Side-chain replacements in a minibinder against a bacterial DUF4291 protein

The binder covers an arginine-rich surface of a bacterial DUF4291 domain-containing protein, where helices, strands and loops also present tryptophan, glutamine and serine side chains. All structures and binding effects here are computed, not measured, and may be mistaken.

Target sequence: MTAPARLSVAAYLEQRERWPQTGRHVLAHYDDEAVVVYQAYNPAIAAWAVKHQRFGGPWSFERMSWIKPNFLWMMFRCGWATKRDQERVLAVHLERAGFDAILGQAVHSSFVAERYADRATWQARGRRSDVRLQWDPDHGPRGGKLERRAIQLGLRRATLRAFAEGWCRGIEDITPFVHAQRTFVDSRQLGRLQTPLERVYPVLDAEVAAHLGVTPGS

Starting binder, a helical design of 92 residues: MSEEAEEVAEELLELADAYAQDVVEIDDILDELREYNPSFDLEELERELEEKKRLYDESVADLDDIKRAALEFLRRNSREVYEAAKRRIREM

Here is the predicted structure of the unmutated complex.
């Protein structure tokens, strides 16, 4: 088992008791300087990104690229690094200001009548925005759906370029850690499971928080 | 409801979401359905998914339009998987 070099971890069962049980919350690993987001890629993309500490090479600027601050949601999506073209999991340390700018631009992937005057307005904002968001069920380590919602953010255009080339303060391939922790998930030893230390990320601009649909201070 | 139908429904919904996000290709969806029932005629579904994906990329359609295309195929072709998929969507 190989602990991540730049990512604090903690016992899953202890963290789970501290997290909100319901609602829309951005759970993330963060400090004053950076927020960690996850992506899973094939080995070629991951190796290039780790070597150059940015995205490029076989990686495409032509597609929307999605980020997840929630580790267990990333694990559900990539099958704990077992799925094709998602065999390597990257922890991407982003500047806080960049992550906040991403949140400030976000438009929902589906029409939400509470947040948009009508469908035409939602479509127009979506076309102008570099960022999509969606709220999905969060998941336990074995893939069981939770009542808590987890955010995903899709990036394109100038914001994707800023993410890929300007806001990354570190990229770590944490796949050895993922594989080691998967053994405890597969053997149902959740008492031994460690996951990145996550807590509620504060969306400080109240208008942004309301637009995203983040649950108020619960 | 068979365990196989539940598994296909869950995987299909995840694949649709991943397809919308360019994480997987359309063939990943089609292969999942072929594995479940090799007799499925997937030509129309493939066209519908590609069209909804294009509209989604253009901010015309939403993610639900992609999932709905898959659900409509299931409604016509496999009631068991359809009902499992509908239930899972309501739980989301």
């Amino acid at each position: 088992m190989t602990a991540p070099a730049r990512l604090s971890v903690a016992a899953y069962l202890e963290q789970r008791e501290r997290w909100p049980q319901t609602g829309r919350h951005v759970l993330a690993h963060y400090d004053d300087e950076a927020v960690v987001v996850y992506q899973a890629y094939n080995p070629a993309i991951a190796a290039w990104a780790v070597k150059h500490q940015r995205f490029g090479g076989p990686w495409s600027f032509e597609r929307m690229s999605w980020i997840k601050p929630n580790f267990l949601w990333m694990m559900f999506r990539c099958g704990w690094a077992t799925k094709r073209d998602q065999e390597r999991v990257l922890a991407v340390h982003l500047e806080r200001a960049g992550f906040d700018a991403i949140l400030g631009q976000a438009v929902h992937s589906s029409f939400v009548a509470e947040r948009y005057a009508d469908r035409a307005t939602w479509q127009a904002r979506g076309r102008r925005s570099d960022v999509r968001l969606q709220w999905d069920p969060d998941h336990g380590p074995r893939g069981g759906k939770l009542e808590r919602r987890a955010i995903q953010l899709g990036l394109r255009r100038a914001t994707l370029r800023a993410f890929a080339e300007g806001w990354c303060r570190g990229i770590e391939d944490i796949t050895p850690f993922v594989h080691a922790q998967r053994t405890f998930v597969d053997s149902r030893q959740l008492g031994r499971l460690q996951t990145p230390l996550e807590r509620v990320y504060p969306v400080l601009d109240a208008e942004v928080a309301a637009h995203l649909g983040v649950t108020p201070g619960s | 409801m068979s365990e196989e139908a539940e598994e296909v429904a869950e995987e299909l919904l995840e694949l649709a979401d991943a397809y919308a996000q360019d994480v997987v290709e359309i063939d990943d969806i089609l292969d999942e359905l072929r594995e479940y029932n090799p007799s499925f005629d997937l030509e129309e579904l493939e066209r519908e998914l590609e069209e909804k994906k294009r509209l989604y990329d253009e901010s015309v359609a939403d993610l639900d339009d992609i999932k709905r295309a898959a659900l409509e195929f299931l409604r016509r072709n496999s009631r068991e998987v359809y009902e499992a998929a509908k239930r899972r969507i309501r739980e989301m």

The first trial changes binder aspartate 22 to glutamate, in the loop after helix 1, where the aspartate rests against target Arg63. The variant shows better predicted binding and becomes the best design so far. Glu22 forms a salt bridge with Arg63, and binder Gln21 gains a hydrogen bond to target Lys68. The extra methylene probably brings the carboxylate within reach of the arginine.

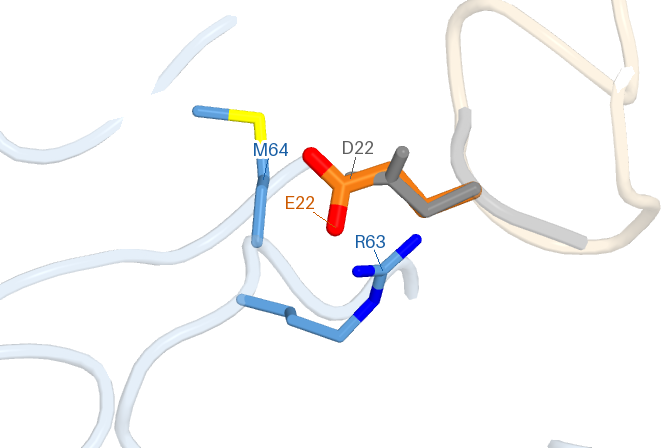
Aspartate 22 to glutamate beside target Arg63 and Met64, with the old side chain gray, the new one orange and target residues blue. Throughout, dashed lines are the polar contacts of just the one model drawn; a bond that most other predictions lack is treated as absent in the text.

Trial 2 changes glutamine 21 to glutamate in helix 1. The glutamine lies against target Trp66 and hydrogen-bonds to Lys68, Arg77, Gln134 and Gln152. The computed verdict is much worsened binding. Glu21 makes salt bridges with Lys68 and Arg77, but binder Glu14 and Asp17 lose theirs to Arg77. The added acid may compete with its neighbors for the same arginine.

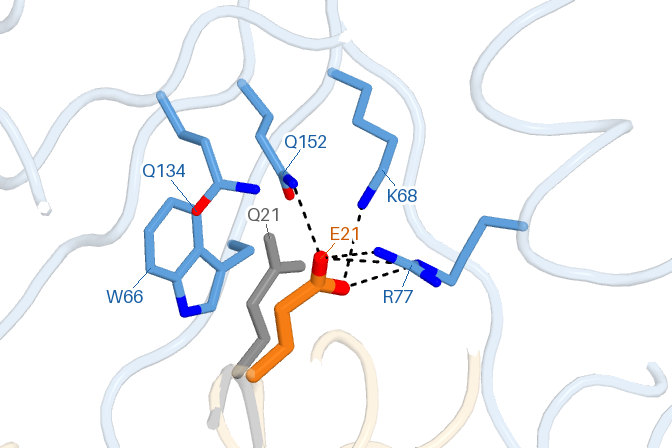
Glutamine 21 to glutamate, with target Trp66, Lys68, Arg77, Gln134 and Gln152.

Trial 3 changes serine 59 to asparagine in the loop after helix 3. The serine sits against target Gly126 and Arg127, hydrogen-bonding to the Gly126 backbone and to Arg132. The variant is predicted to underperform the best design so far by a wide margin. Asn59 reaches target Arg156 but loses the Gly126 bond, and binder Tyr56 and Leu63 lose their hydrogen bonds to target Ser109. The larger side chain may displace the loop.

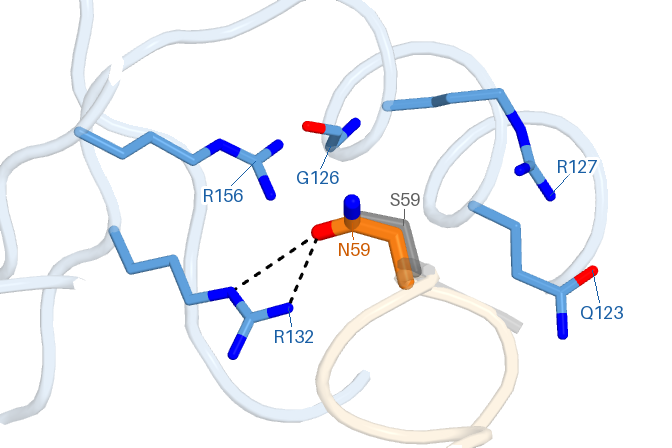
Serine 59 to asparagine, with target Gly126, Arg127, Arg132 and Arg156.

Trial 4 changes aspartate 17 to glutamate in helix 1. The aspartate pairs with target Arg77 and hydrogen-bonds to Gln134, close to the like charge of Asp136. This replacement greatly loosens the binder's modelled grip. Glu17 keeps those contacts and adds Gln152, but binder Glu14 and Ala18 lose their contacts with Arg77, and Gln21 its bond to Lys68. The longer acid seems to unsettle the group around Arg77.

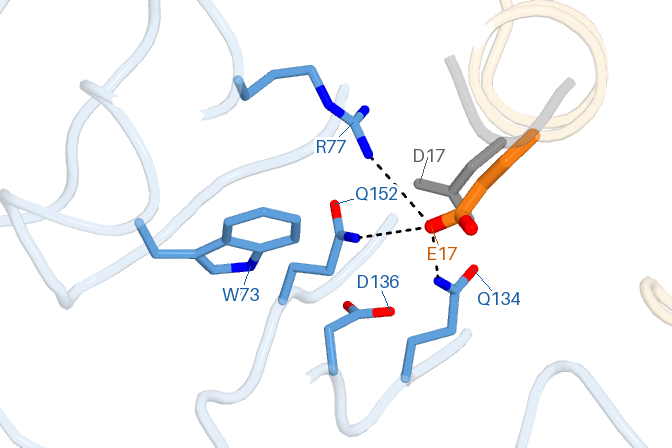
Aspartate 17 to glutamate, with target Arg77, Gln134, Asp136 and Gln152.

Trial 5 changes glutamine 21 to tyrosine, replacing the amide that sits between target Trp66 and its polar neighbors. This yields a far looser binder in the prediction, with no reliable placement on the target. An aromatic ring is probably too bulky for this enclosed site.

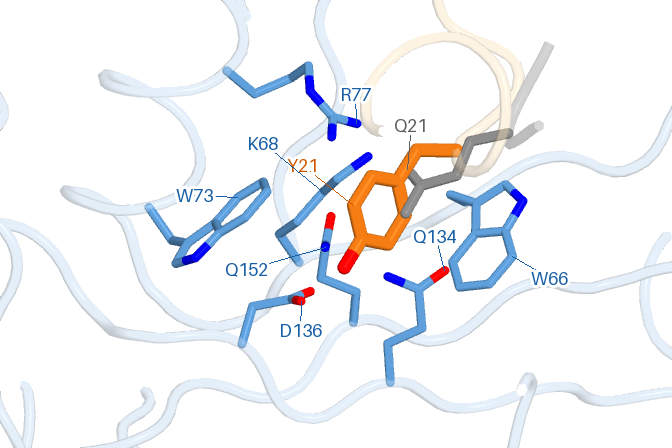
Glutamine 21 to tyrosine, laid onto the earlier design's pose, with target Trp66, Lys68, Arg77 and Gln152.

Trial 6 changes alanine 61 to tryptophan in the loop before helix 4, where the alanine only grazes target Trp122. The variant shows much poorer predicted binding, and its position on the target is uncertain. So slight an original contact does not explain the loss, though a large ring might alter the loop's shape.

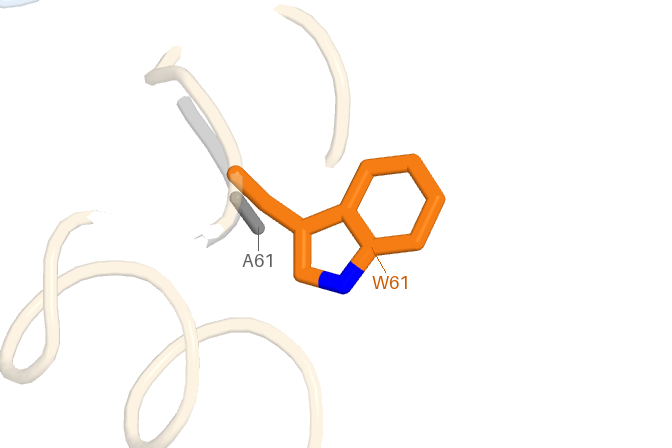
Alanine 61 to tryptophan, with no target residue close enough to be drawn.

Trial 7 changes aspartate 17 to tyrosine, at the position that engages target Arg77 and Gln134. Binding is judged much worse in the model, and no dependable complex emerges. Tyrosine cannot supply the salt bridge, and together with the glutamate result this suggests that both charge and short length matter here.

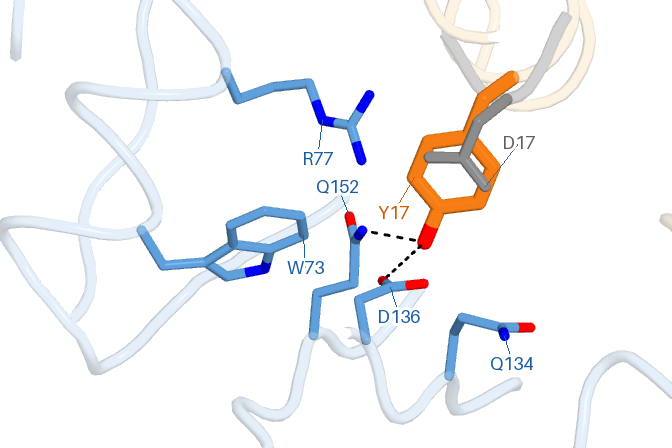
Aspartate 17 to tyrosine, with target Trp73, Arg77, Gln134 and Asp136.

Trial 8 changes glutamine 21 to asparagine, shortening the side chain that touches target Trp66, Lys68, Arg77, Gln134 and Gln152. The variant is predicted to outperform the best design so far and takes its place, with Glu22 retained. Asn21 gives up the bonds to Lys68, Arg77 and Gln134, keeps Gln152, and adds a hydrogen bond from its backbone to Trp66. Binder Glu22 trades its Arg63 salt bridge for a hydrogen bond to the backbone of target Met64. A compact, neutral amide may let this stretch settle closer to the target.

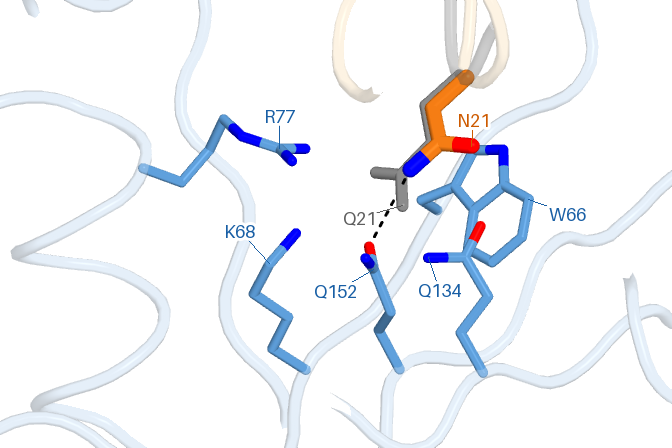
Glutamine 21 to asparagine, with target Trp66, Lys68, Arg77, Gln134 and Gln152.

Trial 9 changes glutamate 22 to valine. The glutamate now lies along target Arg63 and Met64, with hydrogen bonds to both. The replacement sharply weakens the predicted grip and leaves the binding arrangement unresolved. Short, branched and nonpolar, valine presumably lacks both the reach and the hydrogen-bond acceptor that this site uses.

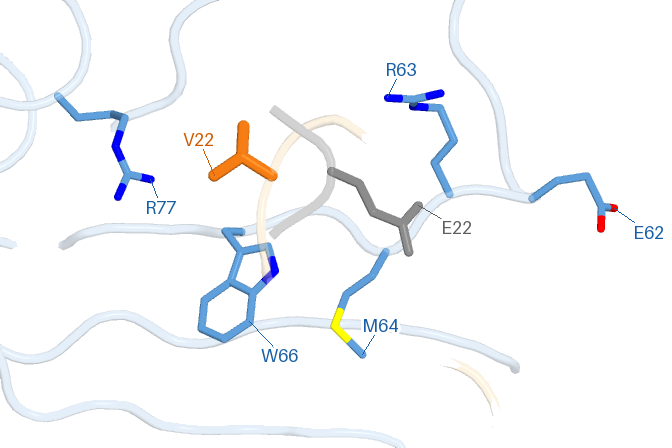
Glutamate 22 to valine, laid onto the earlier design's pose, with target Arg63, Met64 and Trp66.

Trial 10 changes glutamate 25 to methionine in the same loop, where the glutamate forms a salt bridge with target Arg63. The result is a binder expected to be far looser. Met25 hardly meets Arg63, Glu22 takes over the salt bridge, and binder Tyr56 loses a hydrogen bond to target Arg132. The neighboring acid apparently cannot make up for the missing charge.

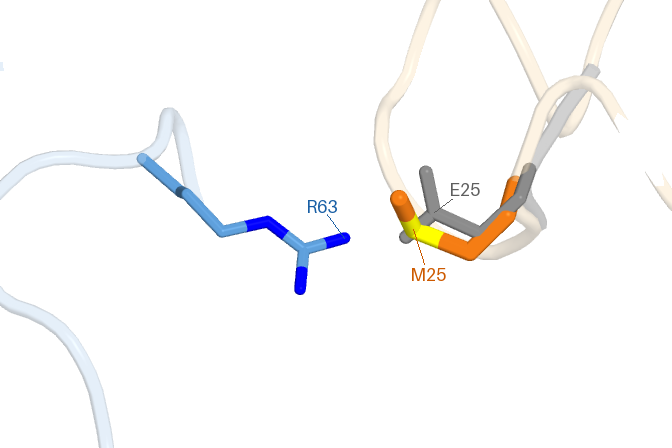
Glutamate 25 to methionine, with target Arg63.

Trial 11 changes aspartate 65 to tryptophan in helix 4, where the aspartate pairs with target Arg119. The variant shows far poorer computed binding and has no trustworthy docked position. Loss of the salt bridge, added bulk or both could be responsible.

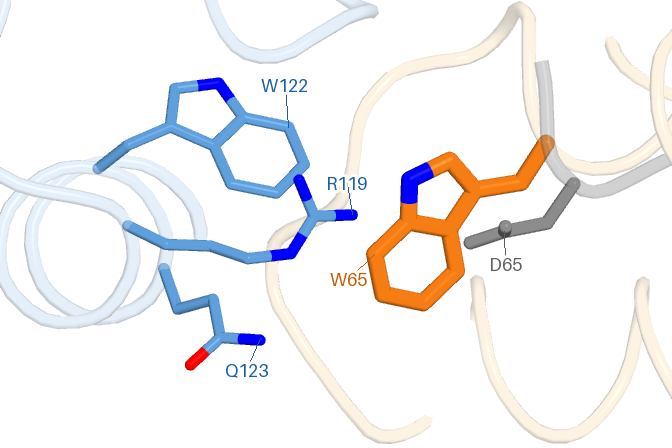
Aspartate 65 to tryptophan, laid onto the earlier design's pose, with target Arg119, Trp122 and Gln123.

Trial 12 changes serine 59 to tyrosine. In the best design so far, the serine hydrogen-bonds to target Arg132 and the backbones of Gly126 and Arg127. The predicted verdict is worsened binding. Tyr59 spreads across target Val107, Trp122, Gln123, Gly126, Arg127 and Arg132, but the serine's hydrogen bonds vanish, as does the backbone bond from binder Val60 to Gln123. As with asparagine, the new contacts seem not to repay the loss of a small hydroxyl group bonded to the target backbone.

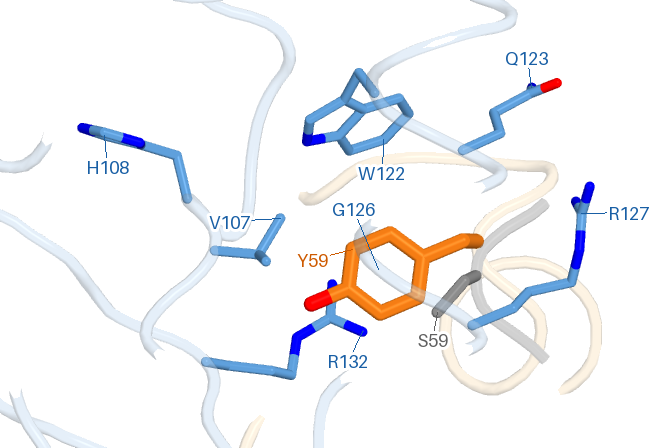
Serine 59 to tyrosine, with target Val107, Trp122, Gln123, Gly126, Arg127 and Arg132.

Trial 13 changes glutamate 25 to isoleucine, at the salt bridge with target Arg63. In the model the variant falls far short of the best design so far and cannot be placed with confidence. Isoleucine and methionine differ in shape but both lack the carboxylate, which points to charge as the requirement.

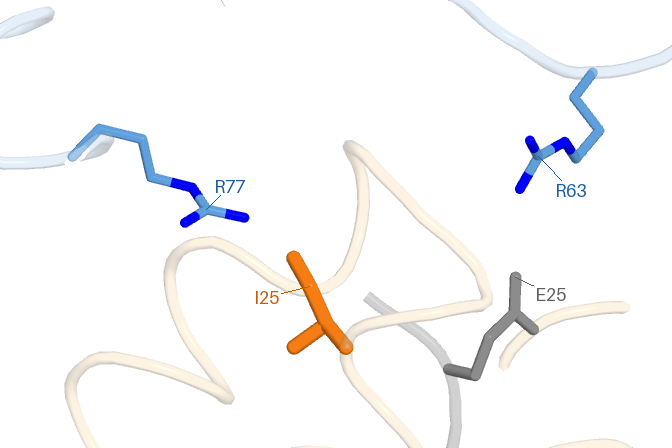
Glutamate 25 to isoleucine, with target Arg63 and Arg77.

Trial 14 changes glutamate 14 to tryptophan in helix 1, where the glutamate lies against target Arg77 and forms a salt bridge with it. The modelled grip loosens greatly, and no convincing complex is found. An indole can stack on arginine, but here it seems a poor substitute for the ion pair.

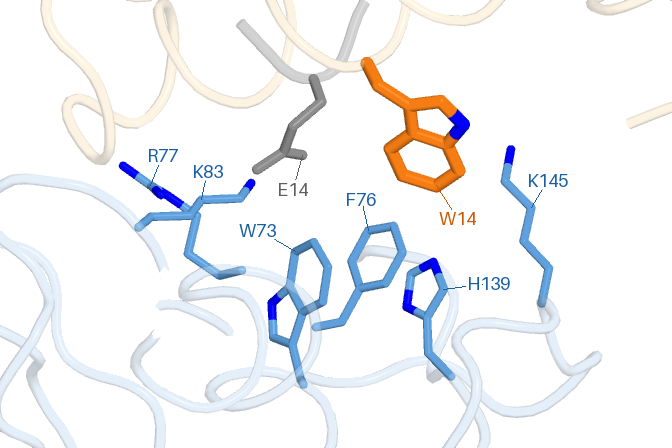
Glutamate 14 to tryptophan, with target Trp73, Phe76, Arg77 and Lys83.

Trial 15 changes aspartate 64 to proline near the start of helix 4, where the aspartate just brushes target Ser110. This yields a looser predicted binder. Pro64 sits against Ser110, and binder Asn21 gains a bond to target Gln134. However, binder Leu63 no longer packs against target Ser109, and binder Glu22 and Ser59 lose their bonds to the backbones of target Met64 and Arg127, respectively. The rigid ring may shift the adjoining loop.

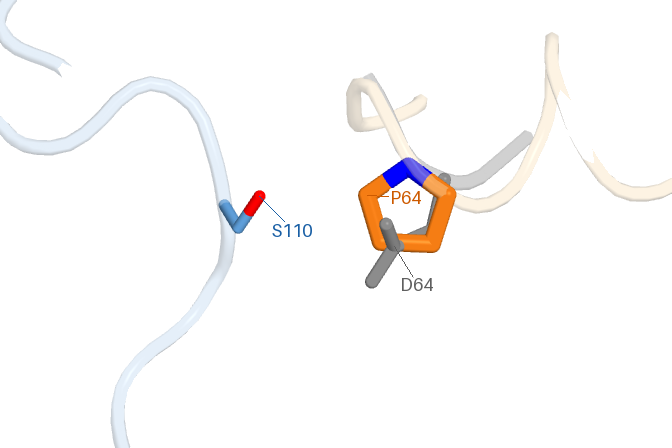
Aspartate 64 to proline, with target Ser110.

Trial 16 changes tyrosine 56 to glutamine in helix 3. The tyrosine both packs against and hydrogen-bonds to target Ser109 and Arg132. The variant shows much poorer predicted binding, with its placement left in doubt. Glutamine can form hydrogen bonds, but probably cannot match the ring's reach and flat packing surface.

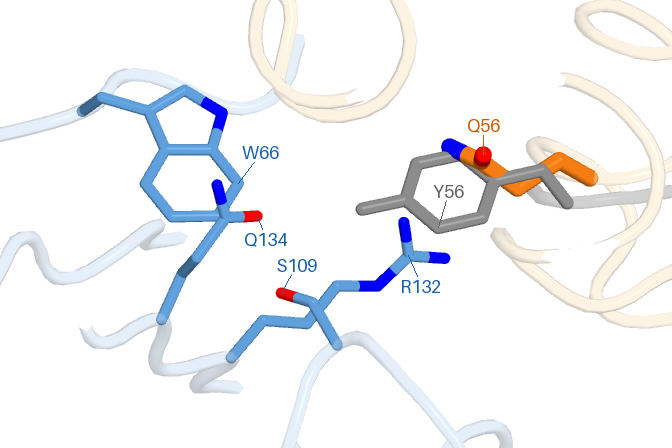
Tyrosine 56 to glutamine, laid onto the earlier design's pose, with target Trp66, Ser109, Arg132 and Gln134.

The best design overall comes from trial 8 and carries aspartate 22 to glutamate and glutamine 21 to asparagine. Its interface is modelled with confidence, and its predicted binding is far better than that of the starting design.

Final sequence: MSEEAEEVAEELLELADAYANEVVEIDDILDELREYNPSFDLEELERELEEKKRLYDESVADLDDIKRAALEFLRRNSREVYEAAKRRIREM

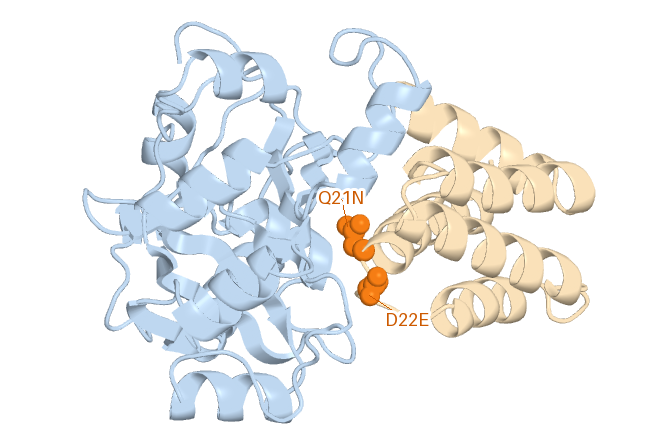
The whole final complex, with the target pale blue, the binder pale orange and side chains that differ from the start as orange spheres.

The predictions favor a binder that meets this target's arginines with well-placed acids: Glu14 and the short Asp17 at target Arg77, Glu25 at Arg63, and Asp65 at Arg119. Binder Asp28 and Asp62 also pair with target Arg84 and Arg119, although neither is varied here. Between these anchors, the models prefer a compact neutral amide at binder position 21 against target Trp66, and glutamate at 22 reaching the target Met64 backbone. They also favor tyrosine at 56 against target Ser109 and Arg132, and a small serine at 59 beside the target Gly126 backbone.

The predictions argue against hydrophobic side chains in place of the interface acids, large aromatics at binder positions 21, 59 and 61, an extra negative charge at 21, and proline at 64. The favored replacements keep their chemistry and differ by a single methylene, but the same step is unfavorable at 17, so length needs matching to each site and a new contact needs weighing against those its neighbors lose.